# Side-chain swaps in a nanobody against an anti-sigma factor antagonist

The target is a bacterial anti-sigma factor antagonist.

Target sequence: MQASILNEAGKAVIKLVGRFDFNTHREFRGSYEPLVSDTSVRSVVVDFSGVDYLDSSALGMLLMLRDKLGGANKEVALTGVRGNVKQVLDIANFGKLFQIS

Starting nanobody: EVQLVESGGRLVRTGGSLRLSCAASGFTFSRSLMGWFRQAPGKEREVVAAIEGILGLTWHADFVKGRFTISRDNAKNTVYLQMNSLKPEDTAVYYCAAVDFGPLGYPGVYRYWGQGTQVTVSS

Here is the predicted structure of the unmutated complex.
Amino acid sequence: MQASILNEAGKAVIKLVGRFDFNTHREFRGSYEPLVSDTSVRSVVVDFSGVDYLDSSALGMLLMLRDKLGGANKEVALTGVRGNVKQVLDIANFGKLFQIS
Amino acid sequence: EVQLVESGGRLVRTGGSLRLSCAASGFTFSRSLMGWFRQAPGKEREVVAAIEGILGLTWHADFVKGRFTISRDNAKNTVYLQMNSLKPEDTAVYYCAAVDFGPLGYPGVYRYWGQGTQVTVSS
Repeated sequence: MQASILNEAGKAVIKLVGRFDFNTHREFRGSYEPLVSDTSVRSVVVDFSGVDYLDSSALGMLLMLRDKLGGANKEVALTGVRGNVKQVLDIANFGKLFQIS
Repeated sequence: EVQLVESGGRLVRTGGSLRLSCAASGFTFSRSLMGWFRQAPGKEREVVAAIEGILGLTWHADFVKGRFTISRDNAKNTVYLQMNSLKPEDTAVYYCAAVDFGPLGYPGVYRYWGQGTQVTVSS
């Protein structure tokens, strides 16, 4: 998995490409952890449009991201959620925890 | 056949402690996302805590942080909810739930529910 970050006008977008699974834990954390303390960032969007696979650890990593950013009073949304990724997030009922588009 | 069987619910006093168990079978427990939900009479079912099996990452709802702890034992295919400092507001039926990732990954992802166990907290 590759994670890239664009920060524009207080909105940071974390674009994920490839497999979002247990092997990607450090890379995923490294993408959002600096944003937790960045006072210029008010909202974070995780873009799934390039993700072709995710496992149960990916769901856990998203919950950790939500806790960390929410604790710093930042909004979190998921975008690019379609196909199989959408089915997984719907089954896990993540729409109650995140804004999903 | 997937089965989730909760146990341990009972009547306890305010300030007491209780441990719930959920024995799981029929899916790959070690690669699942397991969760505890609760539903009080007349209220919507709400998520209490979750734990995933690969990295052991946990999550707890704000209303139980510092009081409840989710854990898992992969050798016994069991998830636990340790409930401390119980309040009357914690009175509910507690449900175990699983998001099972099949052997081939998604689209074989499924969600399963247990039958629930009653927790009653008296003053």

All structures and outcomes described here are computed predictions, and none comes from an experiment.

## The CDR2 and CDR3 loops

The first mutant, E52G+W59N+Y106M, ranks far worse than the starting design, which remains the incumbent. Before the swaps, binder E52 in CDR2 rests against target S56, S57 and G60, while binder W59 covers target L63 and L97. In CDR3, Y106 touches target Y53, L54, N84 and V88 and hydrogen bonds to the target backbone at D52 and Y53. The mutant cannot be placed reliably on the target. Removing two aromatic rings and a glutamate side chain probably sacrifices much buried surface, but no single swap can be blamed.

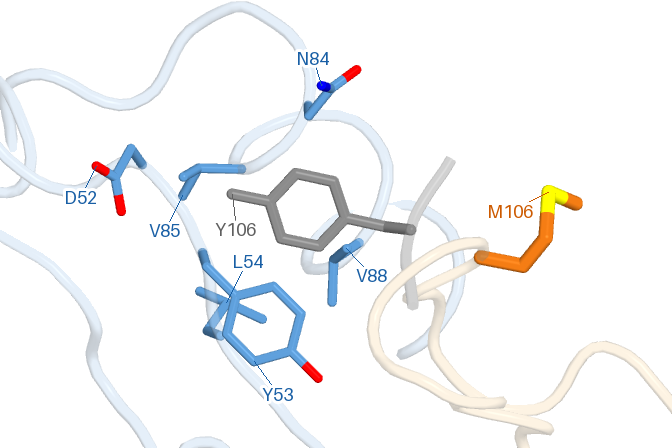
Y106M, laid onto the earlier pose near target D52, Y53, L54, N84 and V88, with the old side chain gray, the new one orange and target residues blue. Here and below, any dashes link polar atoms that lie close in one sampled model; only those that persist from model to model count as bonds in the text.

P107L, in CDR3, is predicted to be tolerated, ranking about level with the incumbent. The proline only grazes target Q87, whereas leucine settles against target N84. Binder Y106 gains contact with target D52 but loses its hydrogen bond to the backbone of target Y53, and the salt bridge from framework E44 to target K96 disappears. Gains and losses may simply cancel, and the swap is not kept.

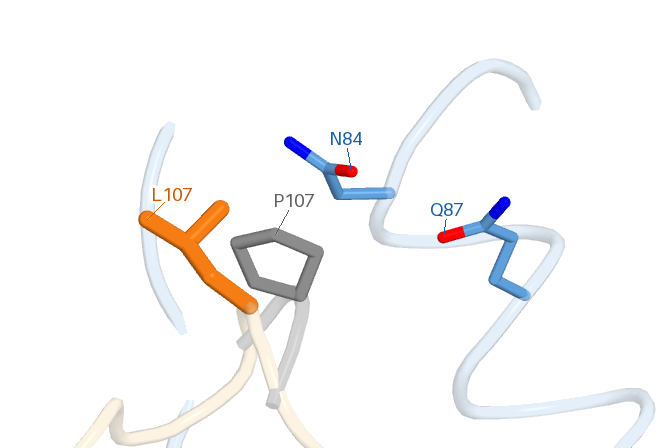
P107L beside target N84 and Q87.

The mutant F101I is expected to be a weaker binder. This CDR3 phenylalanine lies among target L54, D55, S56, L59 and V88. Isoleucine keeps D55, L59 and V88 but misses L54 and S56, and binder Y106 loses its hydrogen bonds to the target backbone and its contact with target Y53. Both side chains are hydrophobic, so shape is the likely difference: a short, branched chain cannot spread as far as a flat ring. F101 stays.

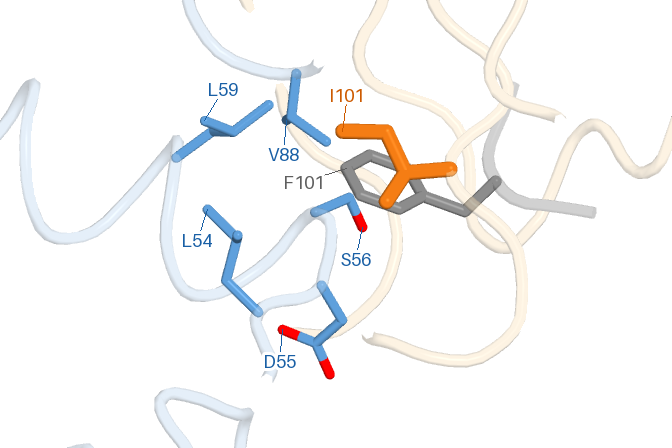
F101I among target L54, D55, S56, L59 and V88.

L55E, in CDR2, is predicted to be severely damaging. The incumbent's leucine nestles against target F22, H25 and S57, while the mutant has no dependable bound arrangement from which to read contacts. A plausible reason is that a carboxylate must shed its water to sit beside a phenylalanine ring and receives little in return. The leucine is retained.

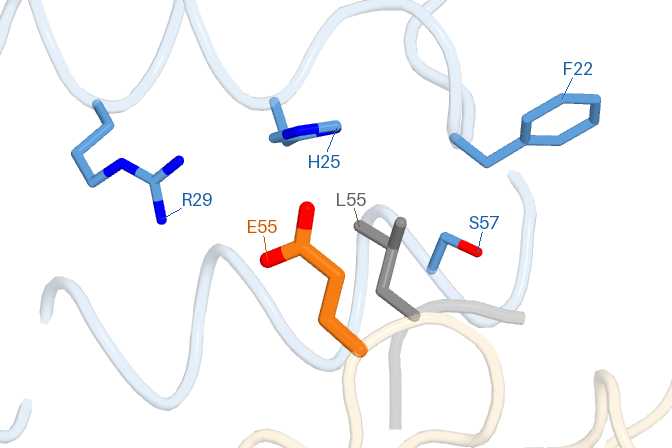
L55E with target F22, H25, R29 and S57.

## The target helix from L59 to M64

L33F+Y110K ranks better and becomes the incumbent. In CDR1, L33 reaches only target L59, but phenylalanine extends to target L63 and F94 as well. Binder position 110, in CDR3, merely brushes target I91 as either tyrosine or lysine. Elsewhere, binder V99 gains target I91, binder I54 loses target S57, and binder Y106 gives up its hydrogen bonds to the target backbone. Fuller coverage of a hydrophobic patch by the larger ring is an attractive explanation, although neither swap is tested alone.

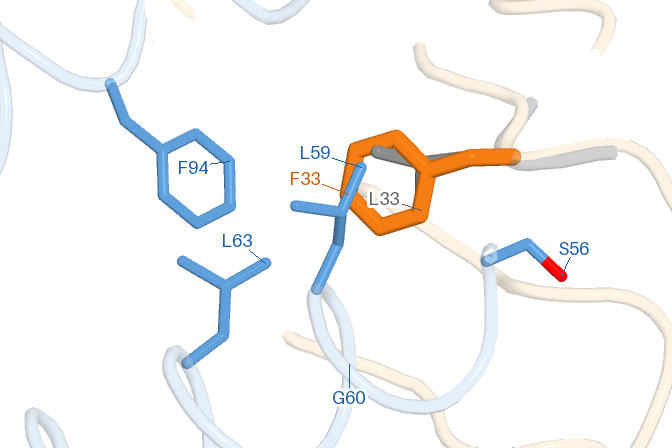
L33F facing target S56, L59, G60, L63 and F94.

Adding T58A is predicted to be advantageous, and this mutant takes over as incumbent. The CDR2 threonine has no lasting contact with the target, and alanine only skims target M64. The clearer change is next door, where binder W59 now also leans on M64. The smaller residue may let the tryptophan settle more closely against the helix, which would be a way for a peripheral position to help through its neighbour.

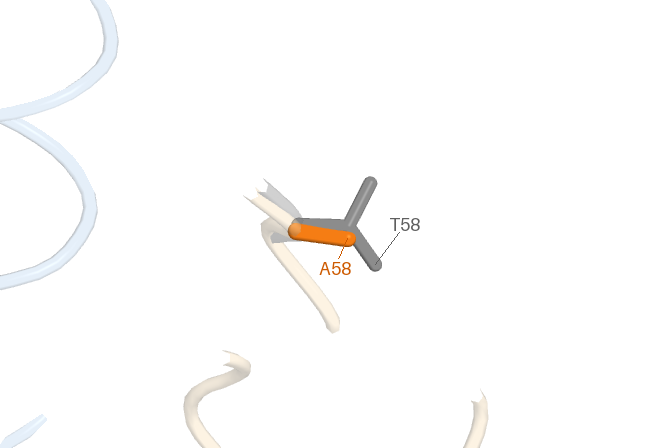
T58A, with no target residue near enough to be drawn.

## CDR3 around target V88 and I91

With R111F, the design ranks worse, so the arginine stays. Binder R111 both lies against target I91 and donates a hydrogen bond to its backbone. Phenylalanine preserves the nonpolar contact but has no side-chain donor, and binder V99 also loses touch with I91. The result suggests that hydrophobic bulk here does not make up for the polar bond.

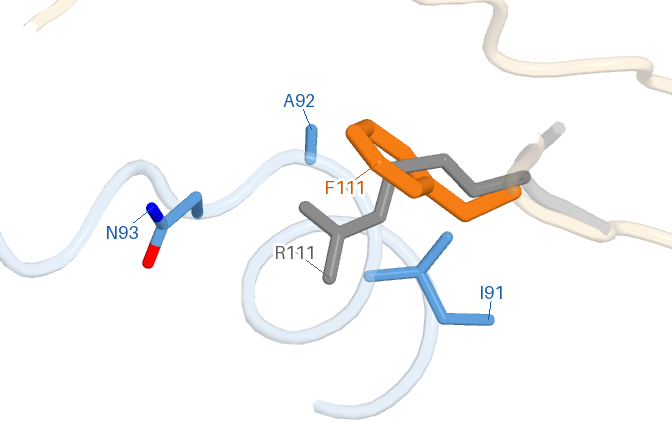
R111F next to target I91, A92 and N93.

V109I leaves the ranking essentially unchanged. The binder's valine touches target I91, and the slightly larger isoleucine adds target Q87 and V88, while the backbone of binder Y106 gains a hydrogen bond to Q87. The contacts do not explain why these additions bring no benefit. The incumbent keeps its valine.

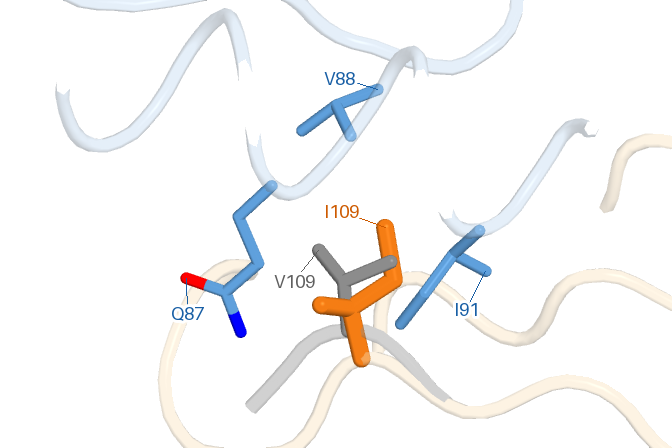
V109I alongside target Q87, V88 and I91.

F101L is predicted to be damaging and is set aside. In this incumbent, the ring spans target D55, S56, L59 and V88. Leucine no longer reaches L59, and binder V99 slips away from target I91. As with isoleucine, an aliphatic replacement covers less of the site, though the part left uncovered differs. Both results point to the breadth of the ring as the useful feature.

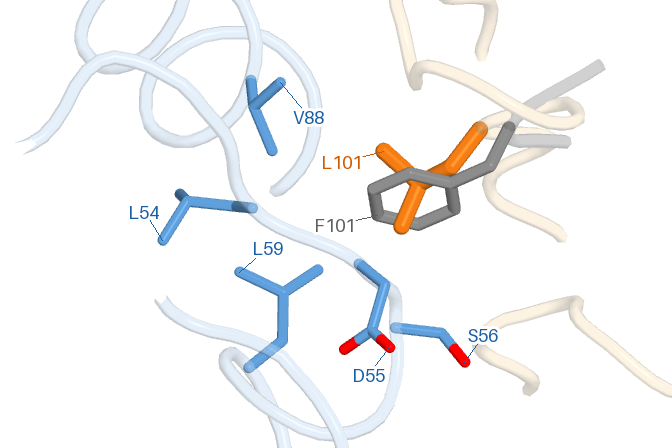
F101L among target L54, D55, S56, L59 and V88.

## CDR2 and the base of CDR3

E52D+L57G is expected to be a much weaker binder, and the incumbent stands. Aspartate at binder position 52 touches target S56 and S57 just as glutamate does, and the backbone of binder G53 gains a hydrogen bond to S56. Binder L57 lies across target G60 and M61, whereas glycine makes no persistent contact, and binder W59 loses target M64 too. A helix glycine such as G60 leaves a hollow that a partner's side chain can fill. Vacating it is the more visible loss, though this pair alone cannot separate the swaps.

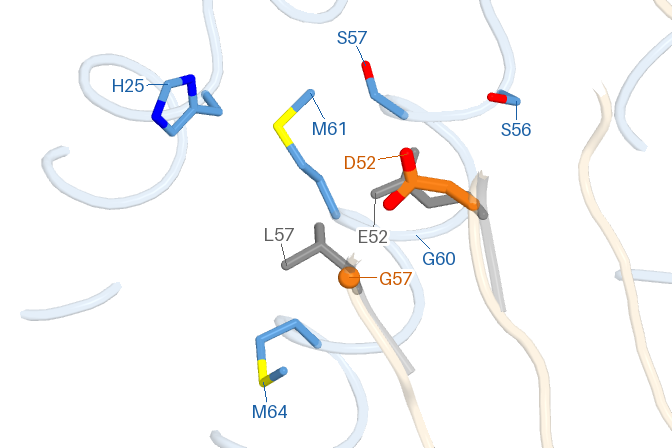
E52D+L57G with target H25, S56, S57, G60, M61 and M64.

R111V ranks worse than the incumbent and is dropped. Valine still touches target I91, but the arginine's hydrogen bond to that residue's backbone is gone. A small hydrophobic side chain thus fares like a large one, which suggests that the missing donor, or perhaps the positive charge, matters more than size.

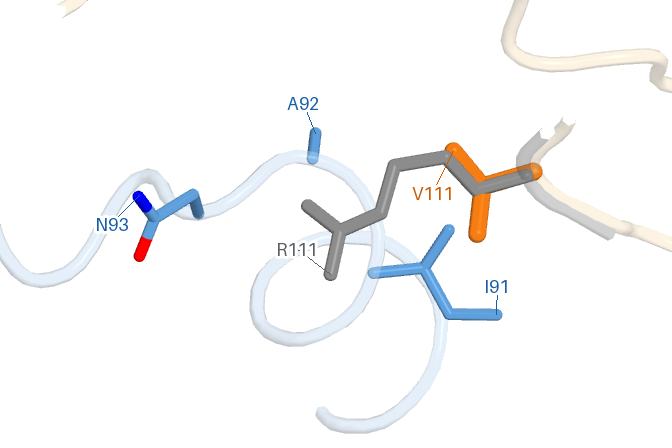
R111V next to target I91, A92 and N93.

The CDR2 pair I54F+W59R is predicted to be highly damaging. In the incumbent, I54 sits against target F22 and D55, and W59 covers target L63, M64 and L97 while hydrogen bonding to target D67. No trustworthy complex emerges for the mutant. Arginine would bring a charge to a largely greasy patch, and phenylalanine might crowd the space beside F22. Either could contribute, and neither is carried forward.

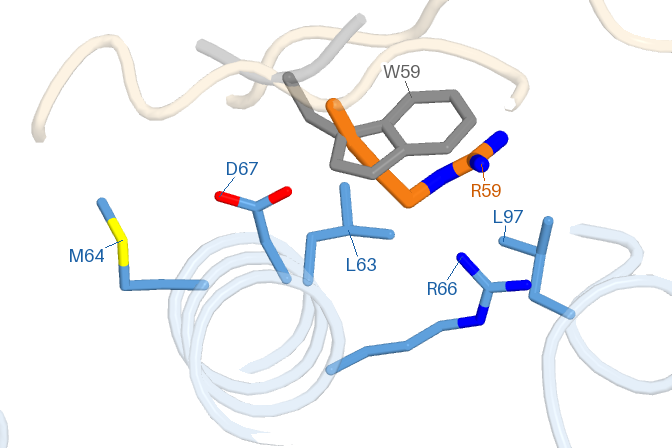
W59R with target L63, M64, R66, D67 and L97.

L55H+A58F ranks far worse, leaving the incumbent in place. Where binder L55 meets target F22, H25 and S57, histidine retains only F22. Phenylalanine at binder position 58, for all its bulk, makes the same glancing contact with target M64 as alanine. The neighbours also suffer, with binder I54 losing target D55 and binder W59 losing M64. A more polar residue at 55 and a larger one at 58 may together unseat this stretch of CDR2.

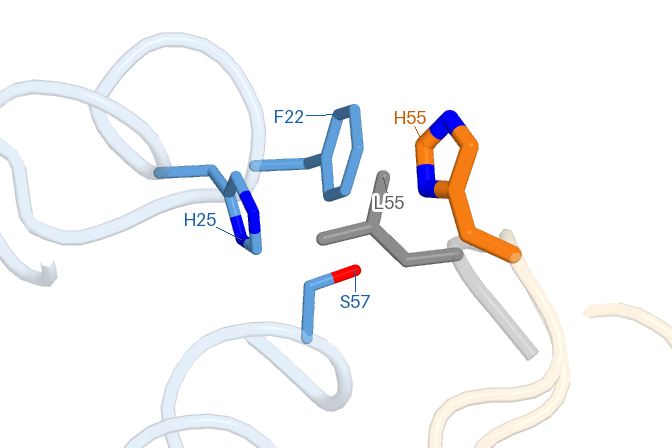
L55H beside target F22, H25 and S57.

Combining W59R+V109Y gives a mutant expected to be a far weaker binder, and it is discarded. It replaces the tryptophan that engages target L63, M64, D67 and L97, along with the valine resting on target I91. Its position on the target is too uncertain to describe new contacts. Both mutants carrying W59R fare badly, which casts suspicion on that swap, but each also introduces an aromatic ring elsewhere.

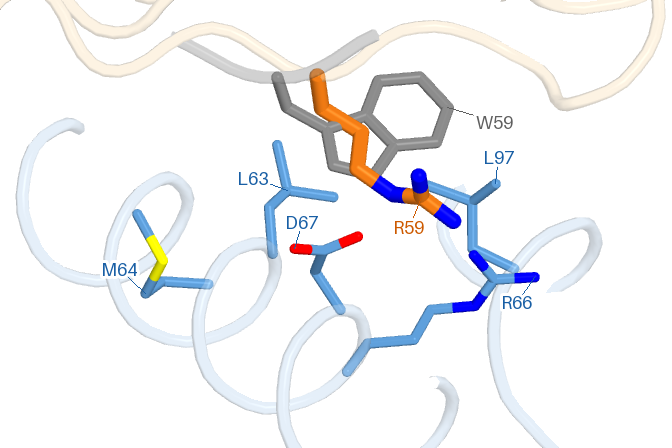
W59R near target L63, M64, R66, D67 and L97.

## The loops facing target S56 and I91

E52D+Y106S+G108S is expected to be a stronger binder, and all three swaps pass into the new incumbent. Binder D52 keeps the glutamate's contacts with target S56 and S57, the backbone of binder G53 gains a hydrogen bond to S56, and binder L55 now reaches target M61. In CDR3, serine at 106 gives up the tyrosine's remaining contact, with target Y53, while position 108 has no stable contact before or after.

The G53 hydrogen bond also appears in E52D+L57G, so the shorter acid may let the loop backbone approach the target. That makes L57G the likelier cause of the earlier drop. The present gain still belongs to the trio, since the serines could act through the shape of CDR3.

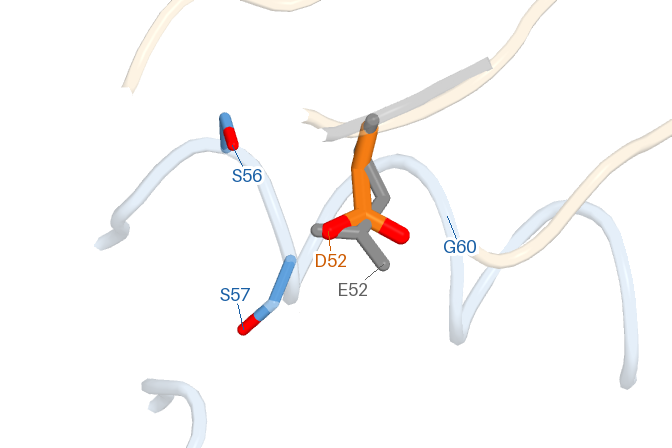
E52D facing target S56, S57 and G60.

On this new background, R111F is predicted to be damaging and is not adopted. The ring again lies against target I91 without replacing the arginine's hydrogen bond to the backbone. This time no other contact is lost, which strengthens the inference that the arginine's polar end is what counts.

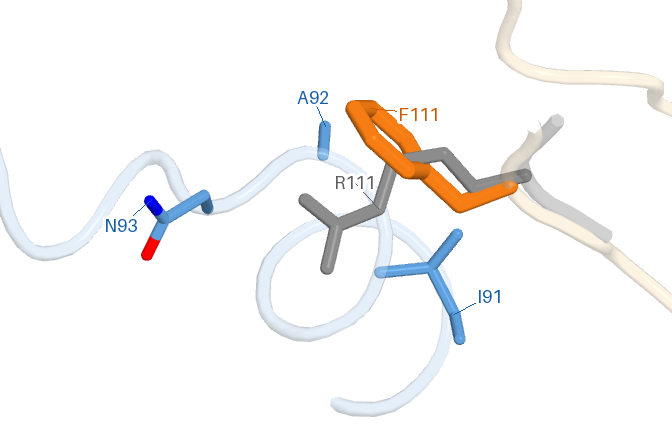
R111F with target I91, A92 and N93.

F101L, made in the same incumbent, ranks worse. Leucine holds on to target D55, S56 and V88 but again falls short of target L59. Binder V109 picks up a contact with V88, apparently too little to compensate, and the phenylalanine remains.

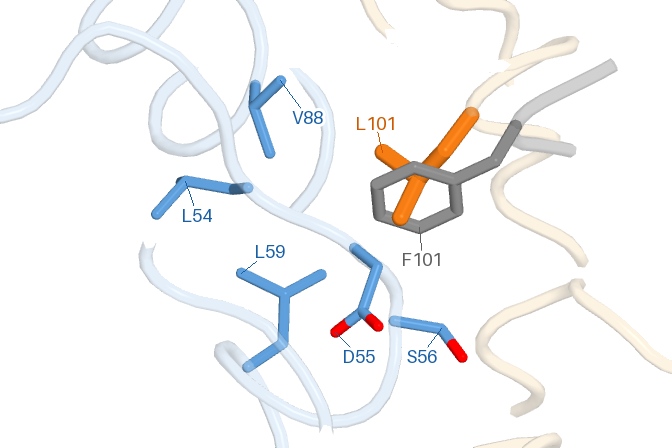
F101L with target L54, D55, S56, L59 and V88.

D52T+A58G is predicted to be strongly damaging, so the incumbent is unchanged. Locally, little seems lost: threonine keeps the aspartate's contacts with target S56 and S57 and adds target G60, and glycine grazes target M64 as alanine does. Binder F33 and V109 even gain target S56 and V88, respectively. However, binder I54 loses target D55, and binder L55 loses target H25 and M61. A branched residue at 52, a more flexible backbone at 58, or both may displace the hydrophobic tip of CDR2.

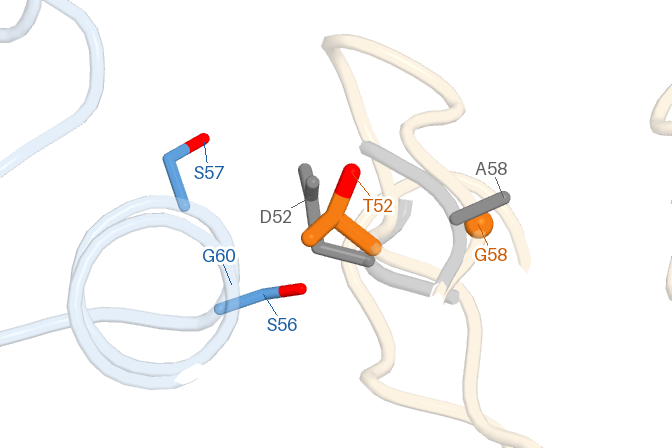
D52T+A58G with target S56, S57 and G60.

S32E+D52N ranks far worse and is not kept. In the incumbent, S32 of CDR1 lightly brushes target S56, and binder D52 sits against target S56 and S57. The mutant finds no convincing placement, so contacts cannot explain the drop. Asparagine keeps roughly the aspartate's shape without its charge, while glutamate adds bulk and charge nearby, and either might disturb the fit around S56.

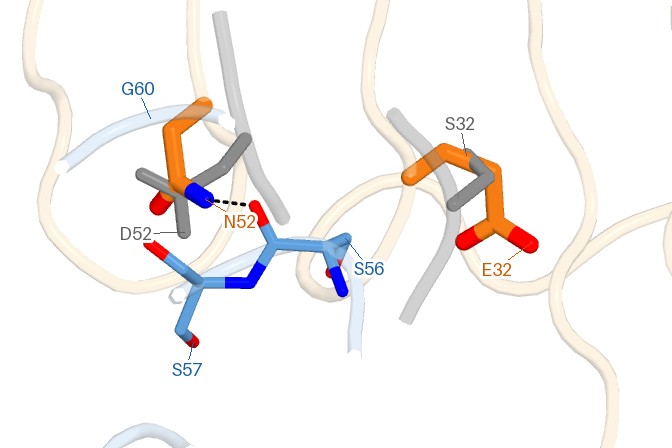
S32E+D52N near target S56, S57 and G60.

## The interface as a whole

The best design overall is L33F+E52D+T58A+Y106S+G108S+Y110K. It ranks far better than the starting nanobody, and its interface is predicted with confidence.

Its sequence: EVQLVESGGRLVRTGGSLRLSCAASGFTFSRSFMGWFRQAPGKEREVVAAIDGILGLAWHADFVKGRFTISRDNAKNTVYLQMNSLKPEDTAVYYCAAVDFGPLGSPSVKRYWGQGTQVTVSS

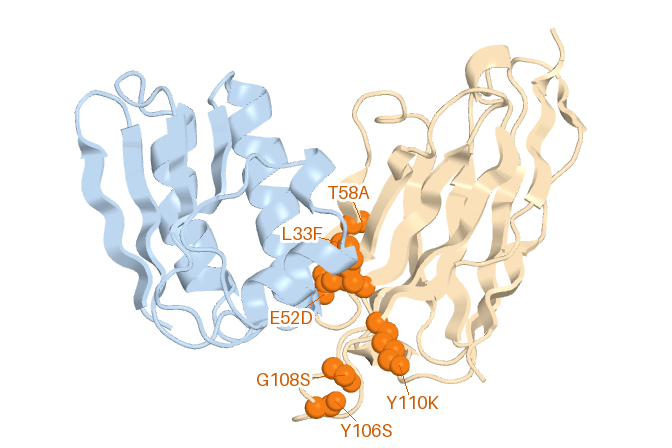
The whole final complex, with the target pale blue, the binder pale orange and the side chains that differ from the start as orange spheres.

The predictions favor a binder that covers the target helix from S56 to M64, and its flanks, with well-fitted hydrophobic side chains. Binder F33 meets target L59, L63 and F94, binder W59 covers target L63, M64 and L97, and binder F101 bridges target D55, S56, L59 and V88. The case for an aromatic ring is clearest at 101, where isoleucine and leucine each rank worse as single swaps. In CDR2, aliphatic I54 and L55 gather around target F22, and L57 lies over target G60, M61 and M64.

Polar contacts frame this core. The predictions prefer arginine at binder position 111, bonded to the backbone of target I91. The best design also has aspartate at 52, beside a G53 backbone bonded to target S56, and a small alanine at 58. Framework K65 forms a salt bridge with target D67, although binder D62 places a like charge nearby, and neither position is tested.

The predictions disfavor a negative charge at binder position 55, smaller aliphatic residues at 101 and nonpolar replacements at 111. On the less direct evidence of combined swaps, they also argue against polar replacements for W59, glycine at 57, glycine or a bulky ring at 58, and removing the acid at 52. Extra contacts at the rim, from binder positions 107 and 109, bring no predicted gain by themselves.